Interviewer: Which residue stands out at this site?

Designer: A target leucine in the middle of a strand, with a run of backbone available for pairing. The target is an oxidoreductase from Pseudomonadota. Every structure and binding outcome here is a prediction from modeled complexes, not a measurement.

Interviewer: The target sequence is: MSCLPDGGRIINLSLGFATRPAPVAAMYSMAKASINTLTHALALELGPRRITVNAVAPGWTRTDMNAAVRENAQLVQAIEADTAPGRFGEPEDIASVVAFLASEEGRWVTGQVVEASGGHKL

The starting 72-residue minibinder is: PDRVEFEFDEKGNFIFIVRFEDGTIREHKLNQKVEAFTLYFYEGEFLDQIALTFSGKIYLLRRDDTEFRRIL

Predicted structure:
């Protein structure tokens, strides 16, 4: 097992939305709360080591896995209506958030769950 | 800094892509359904990824690895 050096970055990804069709609201809320709690606790524990700990929660992102979902016009319309830009995310949209959190510029962001979701279900 | 991306194939198997700062691109496929993963960076460099599958398995991918390795 490698040891994480002091001054490192931990970025947690929960893939519930990306890997599940339309999760029920209660299950989504419980999973989100668990990510929040873990991220907050680790950030406090590892802060003295100058390690930042954050989570990224992707929203609906265009992947080969959800191609069948994206052929259902009513479901696509519902998903797009629930996002502020009116579209699915692209993998690059998530990658940019991860890159920021991993960078020196992200050094003061810790203990946060960043919803990279296009505002899905705000 | 290094950039990472993730995708899923049509069966839902996990694809992890690292775009290194020198322009090198490594793509790694894990024939597993990944529920969550953790990324570790140091000074902008990707170091390790730990992936948790829905079946409770844990896989490690280090910066220089050519494949995922099951560790639990």
């Amino acid at each position: 097992m490698s040891c994480l050096p002091d001054g490192g970055r931990i970025i947690n990804l929960s893939l519930g939305f990306a890997t599940r069709p339309a999760p029920v609201a209660a299950m989504y809320s419980m999973a989100k709360a668990s990510i929040n709690t873990l991220t907050h606790a680790l950030a406090l524990e590892l802060g003295p080591r100058r390690i930042t700990v954050n989570a990224v929660a992707p929203g609906w992102t265009r992947t080969d896995m959800n191609a069948a979902v994206r052929e259902n016009a009513q479901l696509v319309q519902a998903i797009e209506a629930d996002t502020a830009p009116g579209r699915f995310g692209e993998p690059e949209d998530i990658a940019s958030v991860v890159a920021f959190l991993a960078s020196e510029e992200g050094r003061w962001v810790t203990g946060q769950v960043v919803e990279a979701s296009g505002g899905h279900k705000l | 800094p290094d950039r990472v991306e993730f995708e899923f194939d049509e069966k839902g198997n996990f694809i992890f892509i690292v775009r290194f700062e020198d322009g090198t691109i490594r793509e790694h496929k894990l024939n597993q359904k990944v529920e969550a993963f953790t990324l570790y960076f140091y000074e902008g460099e990707f170091l390790d990824q730990i992936a948790l599958t829905f079946s409770g398995k844990i896989y490690l991918l280090r910066r220089d690895d050519t494949e995922f390795r099951r560790i639990l």

How do they meet?

Designer: That leucine is L13. In the binder's fourth strand, E35, F37, L39 and F41 form backbone hydrogen bonds with the target's L15, L13, I11 and R9, respectively. The binder's first strand adds F6 and F8 against nearby hydrophobic residues.

Interviewer: How does the F37S variant bind compared with the start?

Designer: Much more weakly, by prediction. F37 covers the target's L13 and L15, and with serine no reliable pose emerges. A small polar side chain probably suits those leucines poorly.

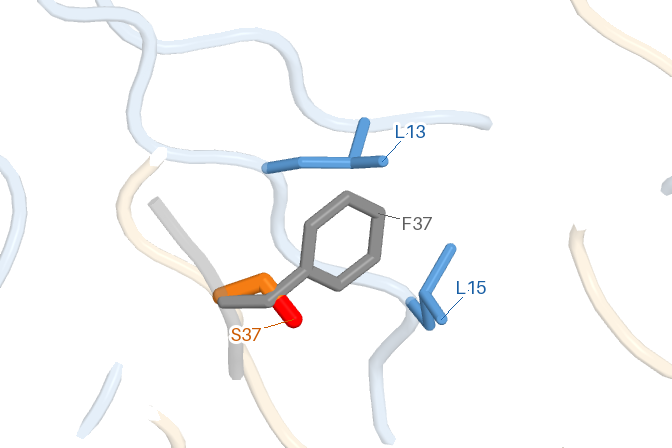
F37S beside target L13 and L15, with the old side chain gray, the new one orange and target residues blue. Dashes in these pictures mark polar contacts in a single prediction; the text follows the consensus of the predictions, so the two can differ.

Interviewer: How does V4M with Y40I and R62F stack up?

Designer: It is predicted far behind the start, with no dependable pose. Y40 had rested on the target's L4 and I10, while V4 and R62 only grazed the target. Losing the ring may matter, but the three mutations can't be separated.

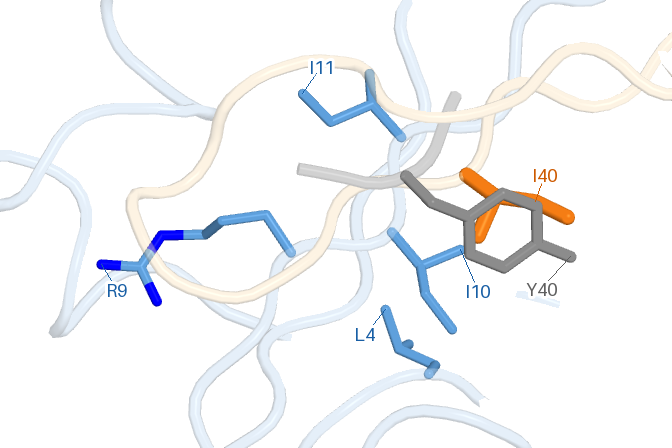
Y40I near target L4, R9, I10 and I11, with the variant laid onto the earlier design's pose.

Interviewer: Would F6Y, L39Y and Y42H together change binding?

Designer: Yes, it is predicted to be far weaker, and the pose is uncertain. Originally F6 touches the target's L13, L15 and I94, L39 touches L13, and Y42 touches P5 and G7. Two hydroxyls arrive on hydrophobic surface, which could be costly.

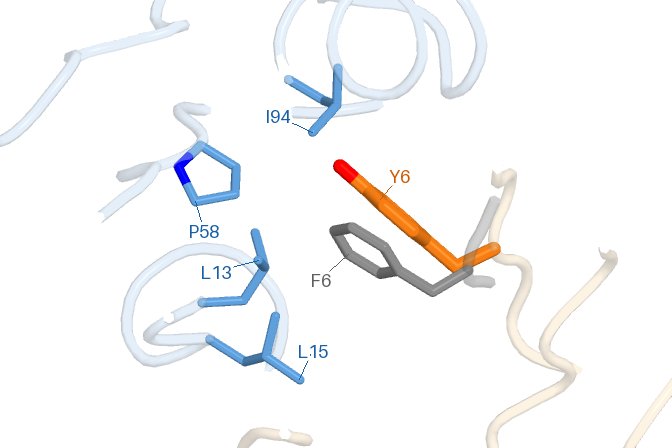
F6Y near target L13, L15, P58 and I94, with the variant laid onto the earlier design's pose.

Interviewer: Does L39F undermine what the start does well?

Designer: Yes, badly, in the model. The ring keeps the backbone bond to the target's I11 and the contact with L13. It also reaches V98, but the binder's F41 loses V98, so I infer crowding.

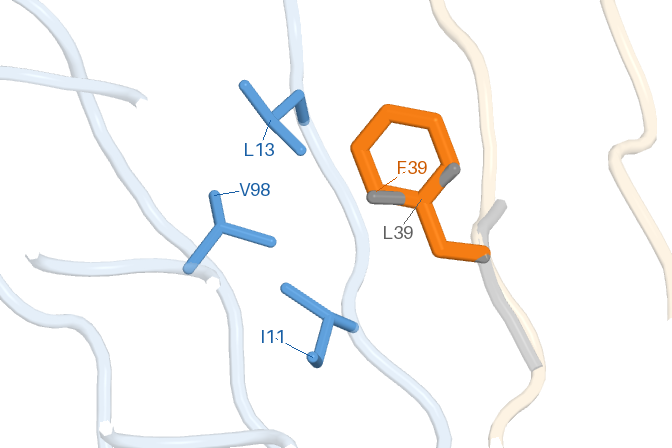
L39F with target I11, L13 and V98.

Interviewer: Would you expect F14I to loosen the hold?

Designer: Yes, considerably. Either side chain, on the binder's second strand, just brushes the target's L15. However, the binder's F6 loses L15 and I94, even as Y40 gains contacts around P5 and G8. F14 may help position its neighbors.

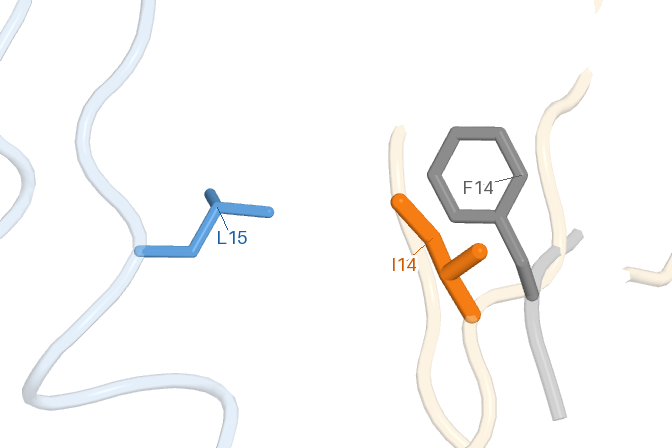
F14I beside target L15.

Interviewer: Describe how the L39Y variant binds.

Designer: Far more weakly than the start, the prediction says, with no trustworthy pose. Like phenylalanine, tyrosine seems too bulky for leucine's place against the target's L13. This mutation alone could account for the earlier triple's drop.

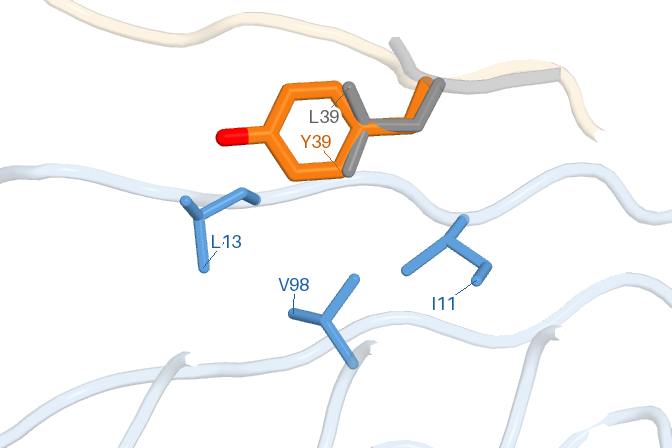
L39Y with target I11, L13 and V98.

Interviewer: Where does F37L stand against the start?

Designer: Ahead in predicted binding, so it becomes the best design so far. Leucine keeps the backbone bond and still covers the target's L13 and L15, while the binder's F6 loses L15. It may nest better there, but the contacts don't explain the gain.

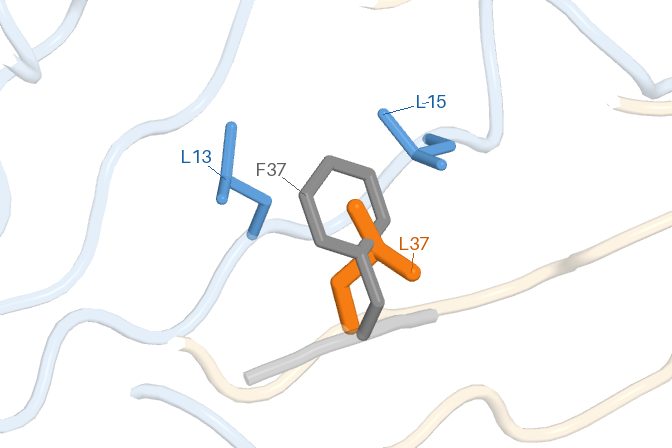
F37L with target L13 and L15.

Interviewer: Would adding E5R, E35L and Y40F make a difference?

Designer: Yes, predicted binding strengthens, and all three carry forward with F37L. E5 sat near the target's like-charged E92, whereas arginine forms a salt bridge with it and touches P91. L35 keeps its backbone bond and adds packing on the target's Y28 and A31. F40 retains tyrosine's contacts with M1, L4 and I10. The charge reversal and new packing both look helpful, but neither is isolated.

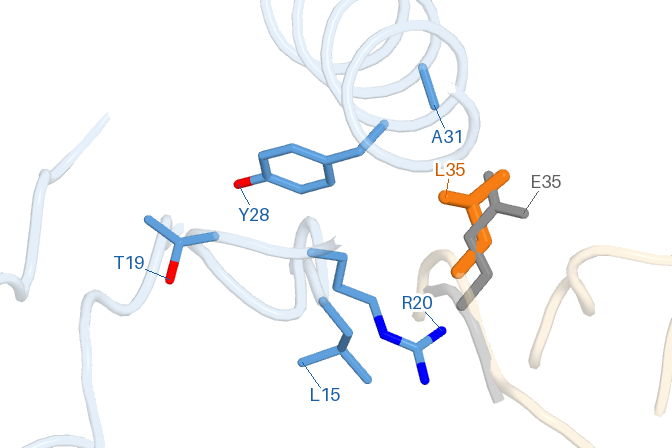
E35L among target L15, T19, R20, Y28 and A31.

Interviewer: Does V34W with A36I and L37M undermine the best design so far?

Designer: Yes, the predicted loss is large. W34 reaches the target's L13 as well as L15, and I36 stays on I35, but M37 no longer packs on either leucine. The binder's R3 also loses E92, A95 and S96. Added bulk may unsettle the fit.

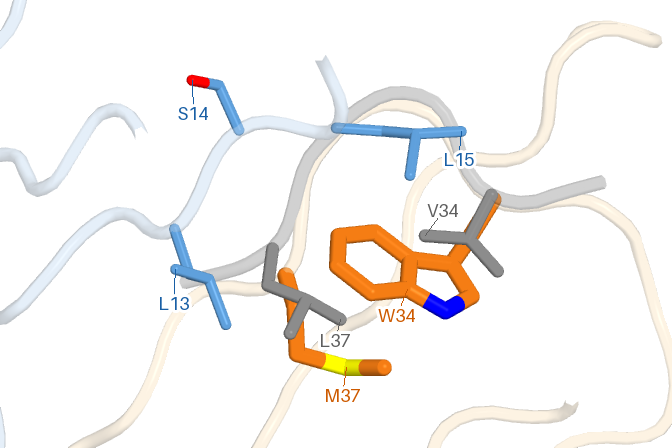
L37M and V34W with target L13, S14 and L15.

Interviewer: Would you expect F8M to loosen the hold?

Designer: No, the predicted hold is about the same, and F8 stays. Methionine gives up the target's L15, F17 and T63, keeps M65, and gains a backbone bond with D64. That exchange may roughly balance.

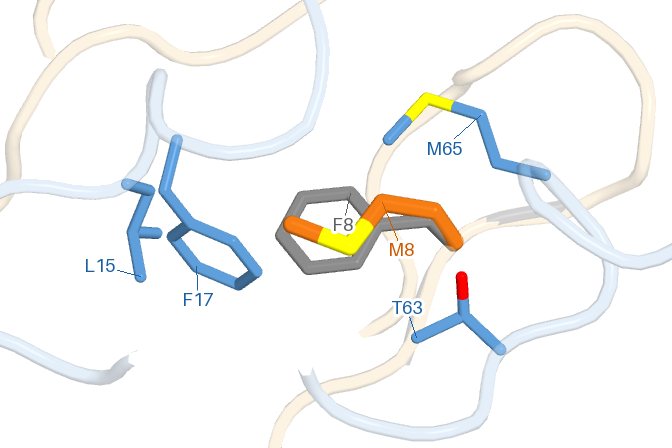
F8M with target L15, F17, T63 and M65.

Interviewer: How does T38N bind compared with the best design so far?

Designer: More weakly, by prediction. Both side chains hydrogen-bond to the target's N12, but the binder's F6 loses V98 and its A36 loses I35. Asparagine generally favors strands less than branched threonine does, which may contribute.

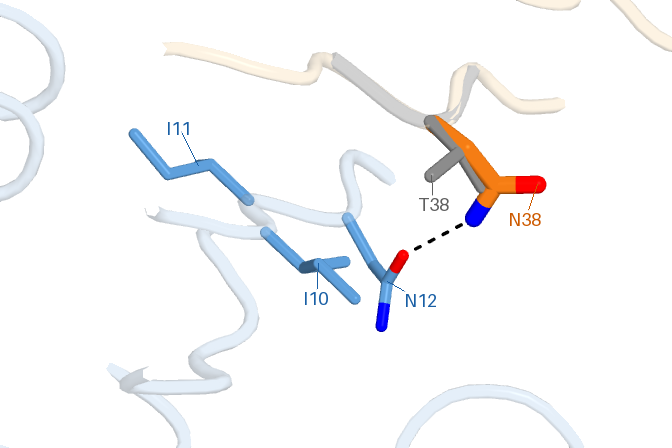
T38N with target I10, I11 and N12.

Interviewer: How does L35H with L37H and F41L stack up?

Designer: Far behind in the prediction. The backbone bonds survive, but H35 loses the target's Y28, L41 loses V98, and H37 sets a polar ring against L13 and L15. Poorer hydrophobic cover is plausible, though I can't single out one mutation.

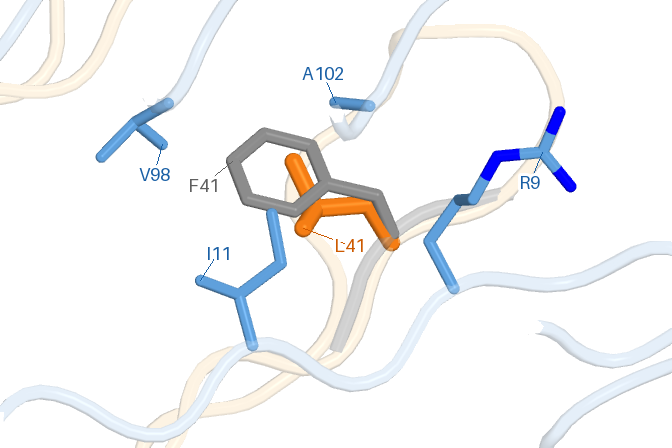
F41L with target R9, I11, V98 and A102.

Interviewer: Would R5V, L37A and T38V change binding?

Designer: Hardly at all in the model, and they aren't kept. V5 retains the target's P91 but loses the E92 salt bridge, which the binder's R19 now supplies. A37 touches L13 but not L15, and V38 gives up the hydrogen bond to N12. Compensation is possible, but none of those lost contacts looks indispensable.

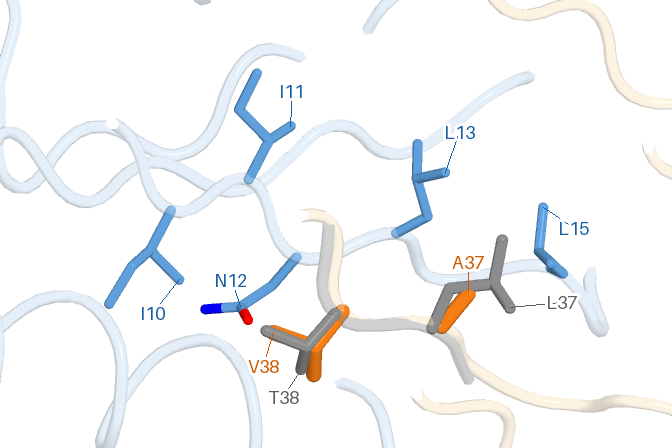
L37A and T38V with target I10, I11, N12, L13 and L15.

Interviewer: Does V4E with F8M and L39K undermine the best design so far?

Designer: Yes, predicted binding falls sharply and no convincing pose remains. V4 had packed on the target's V98, and L39 on L13. Since F8M alone is tolerated, I suspect the cost of burying charges there.

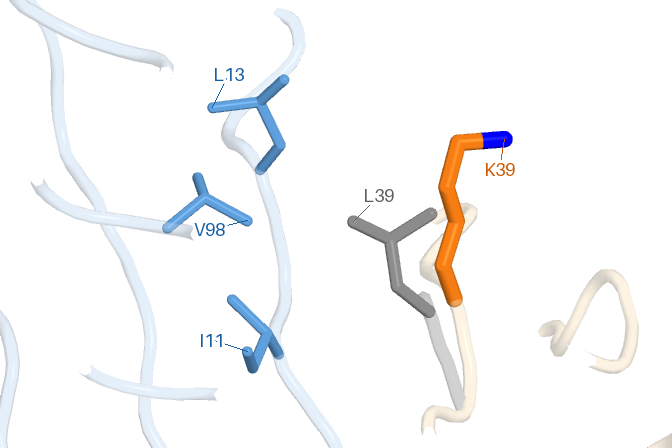
L39K with target I11, L13 and V98.

Interviewer: Would you expect L37Y to loosen the hold?

Designer: No, it is predicted roughly level, so leucine stays. Tyrosine keeps the backbone bond and covers the target's L13 and L15. The binder's F6 moves from L13 and V98 to P58 and T61, apparently making room.

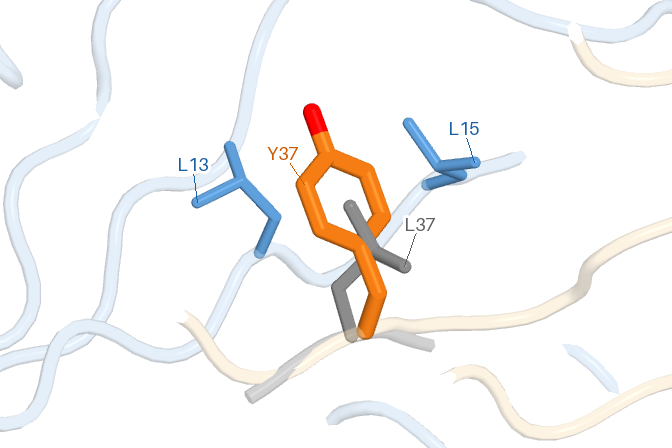
L37Y with target L13 and L15.

Interviewer: Describe how the variant with E10F, G12T and F54S binds.

Designer: Much more weakly than the best design so far, by prediction, and in a shifted pose. F10 finds the target's L15, but T12 makes no lasting contact, and S54 gives up the loop's packing on F17, V24 and M27. The binder's R3 loses E92, A95 and S96 too. Either the lost ring or the added bulk could be responsible.

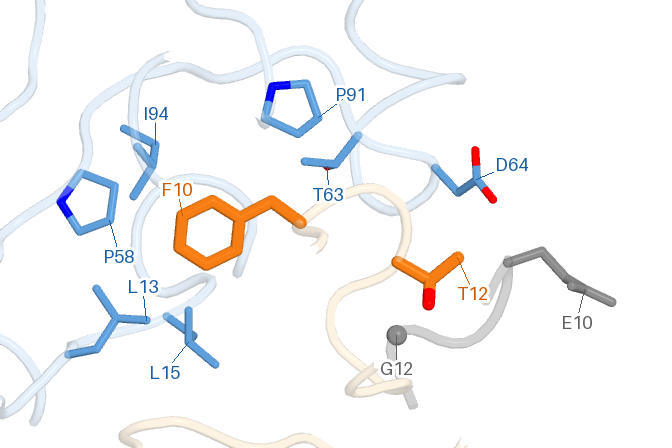
E10F and G12T near target L13, L15, P58, T63, D64, P91 and I94, with the old binder laid onto the new pose.

Interviewer: Which design is best overall?

Designer: The one carrying E5R, E35L, F37L and Y40F, predicted to bind far better than the start, with a confidently modeled interface.

Its sequence is: PDRVRFEFDEKGNFIFIVRFEDGTIREHKLNQKVLALTLFFYEGEFLDQIALTFSGKIYLLRRDDTEFRRIL

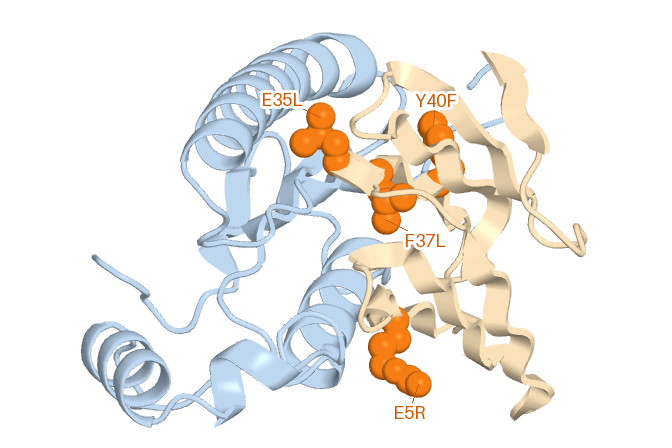
The final complex, with the target pale blue, the binder pale orange and side chains that differ from the start as orange spheres.

Interviewer: What does this target want from a binder?

Designer: The predictions favor a strand whose positions 35, 37, 39 and 41 pair with the target's backbone from L15 to R9, with hydrophobic side chains alongside. Leucine suits 39. At 37, leucine beats phenylalanine, tyrosine keeps pace with leucine, and alanine passes in one combination. Threonine is preferred to asparagine at 38.

The best design also sets L35 against the target's Y28, F40 against I10, F41 and F6 against V98, and F54 against V24 and M27, with arginines near E92, though their separate contributions are unresolved. Position 8 accepts phenylalanine or methionine.

The predictions argue against rings at 39, serine at 37, isoleucine in place of F14, and probably charges facing the target's L13 and V98.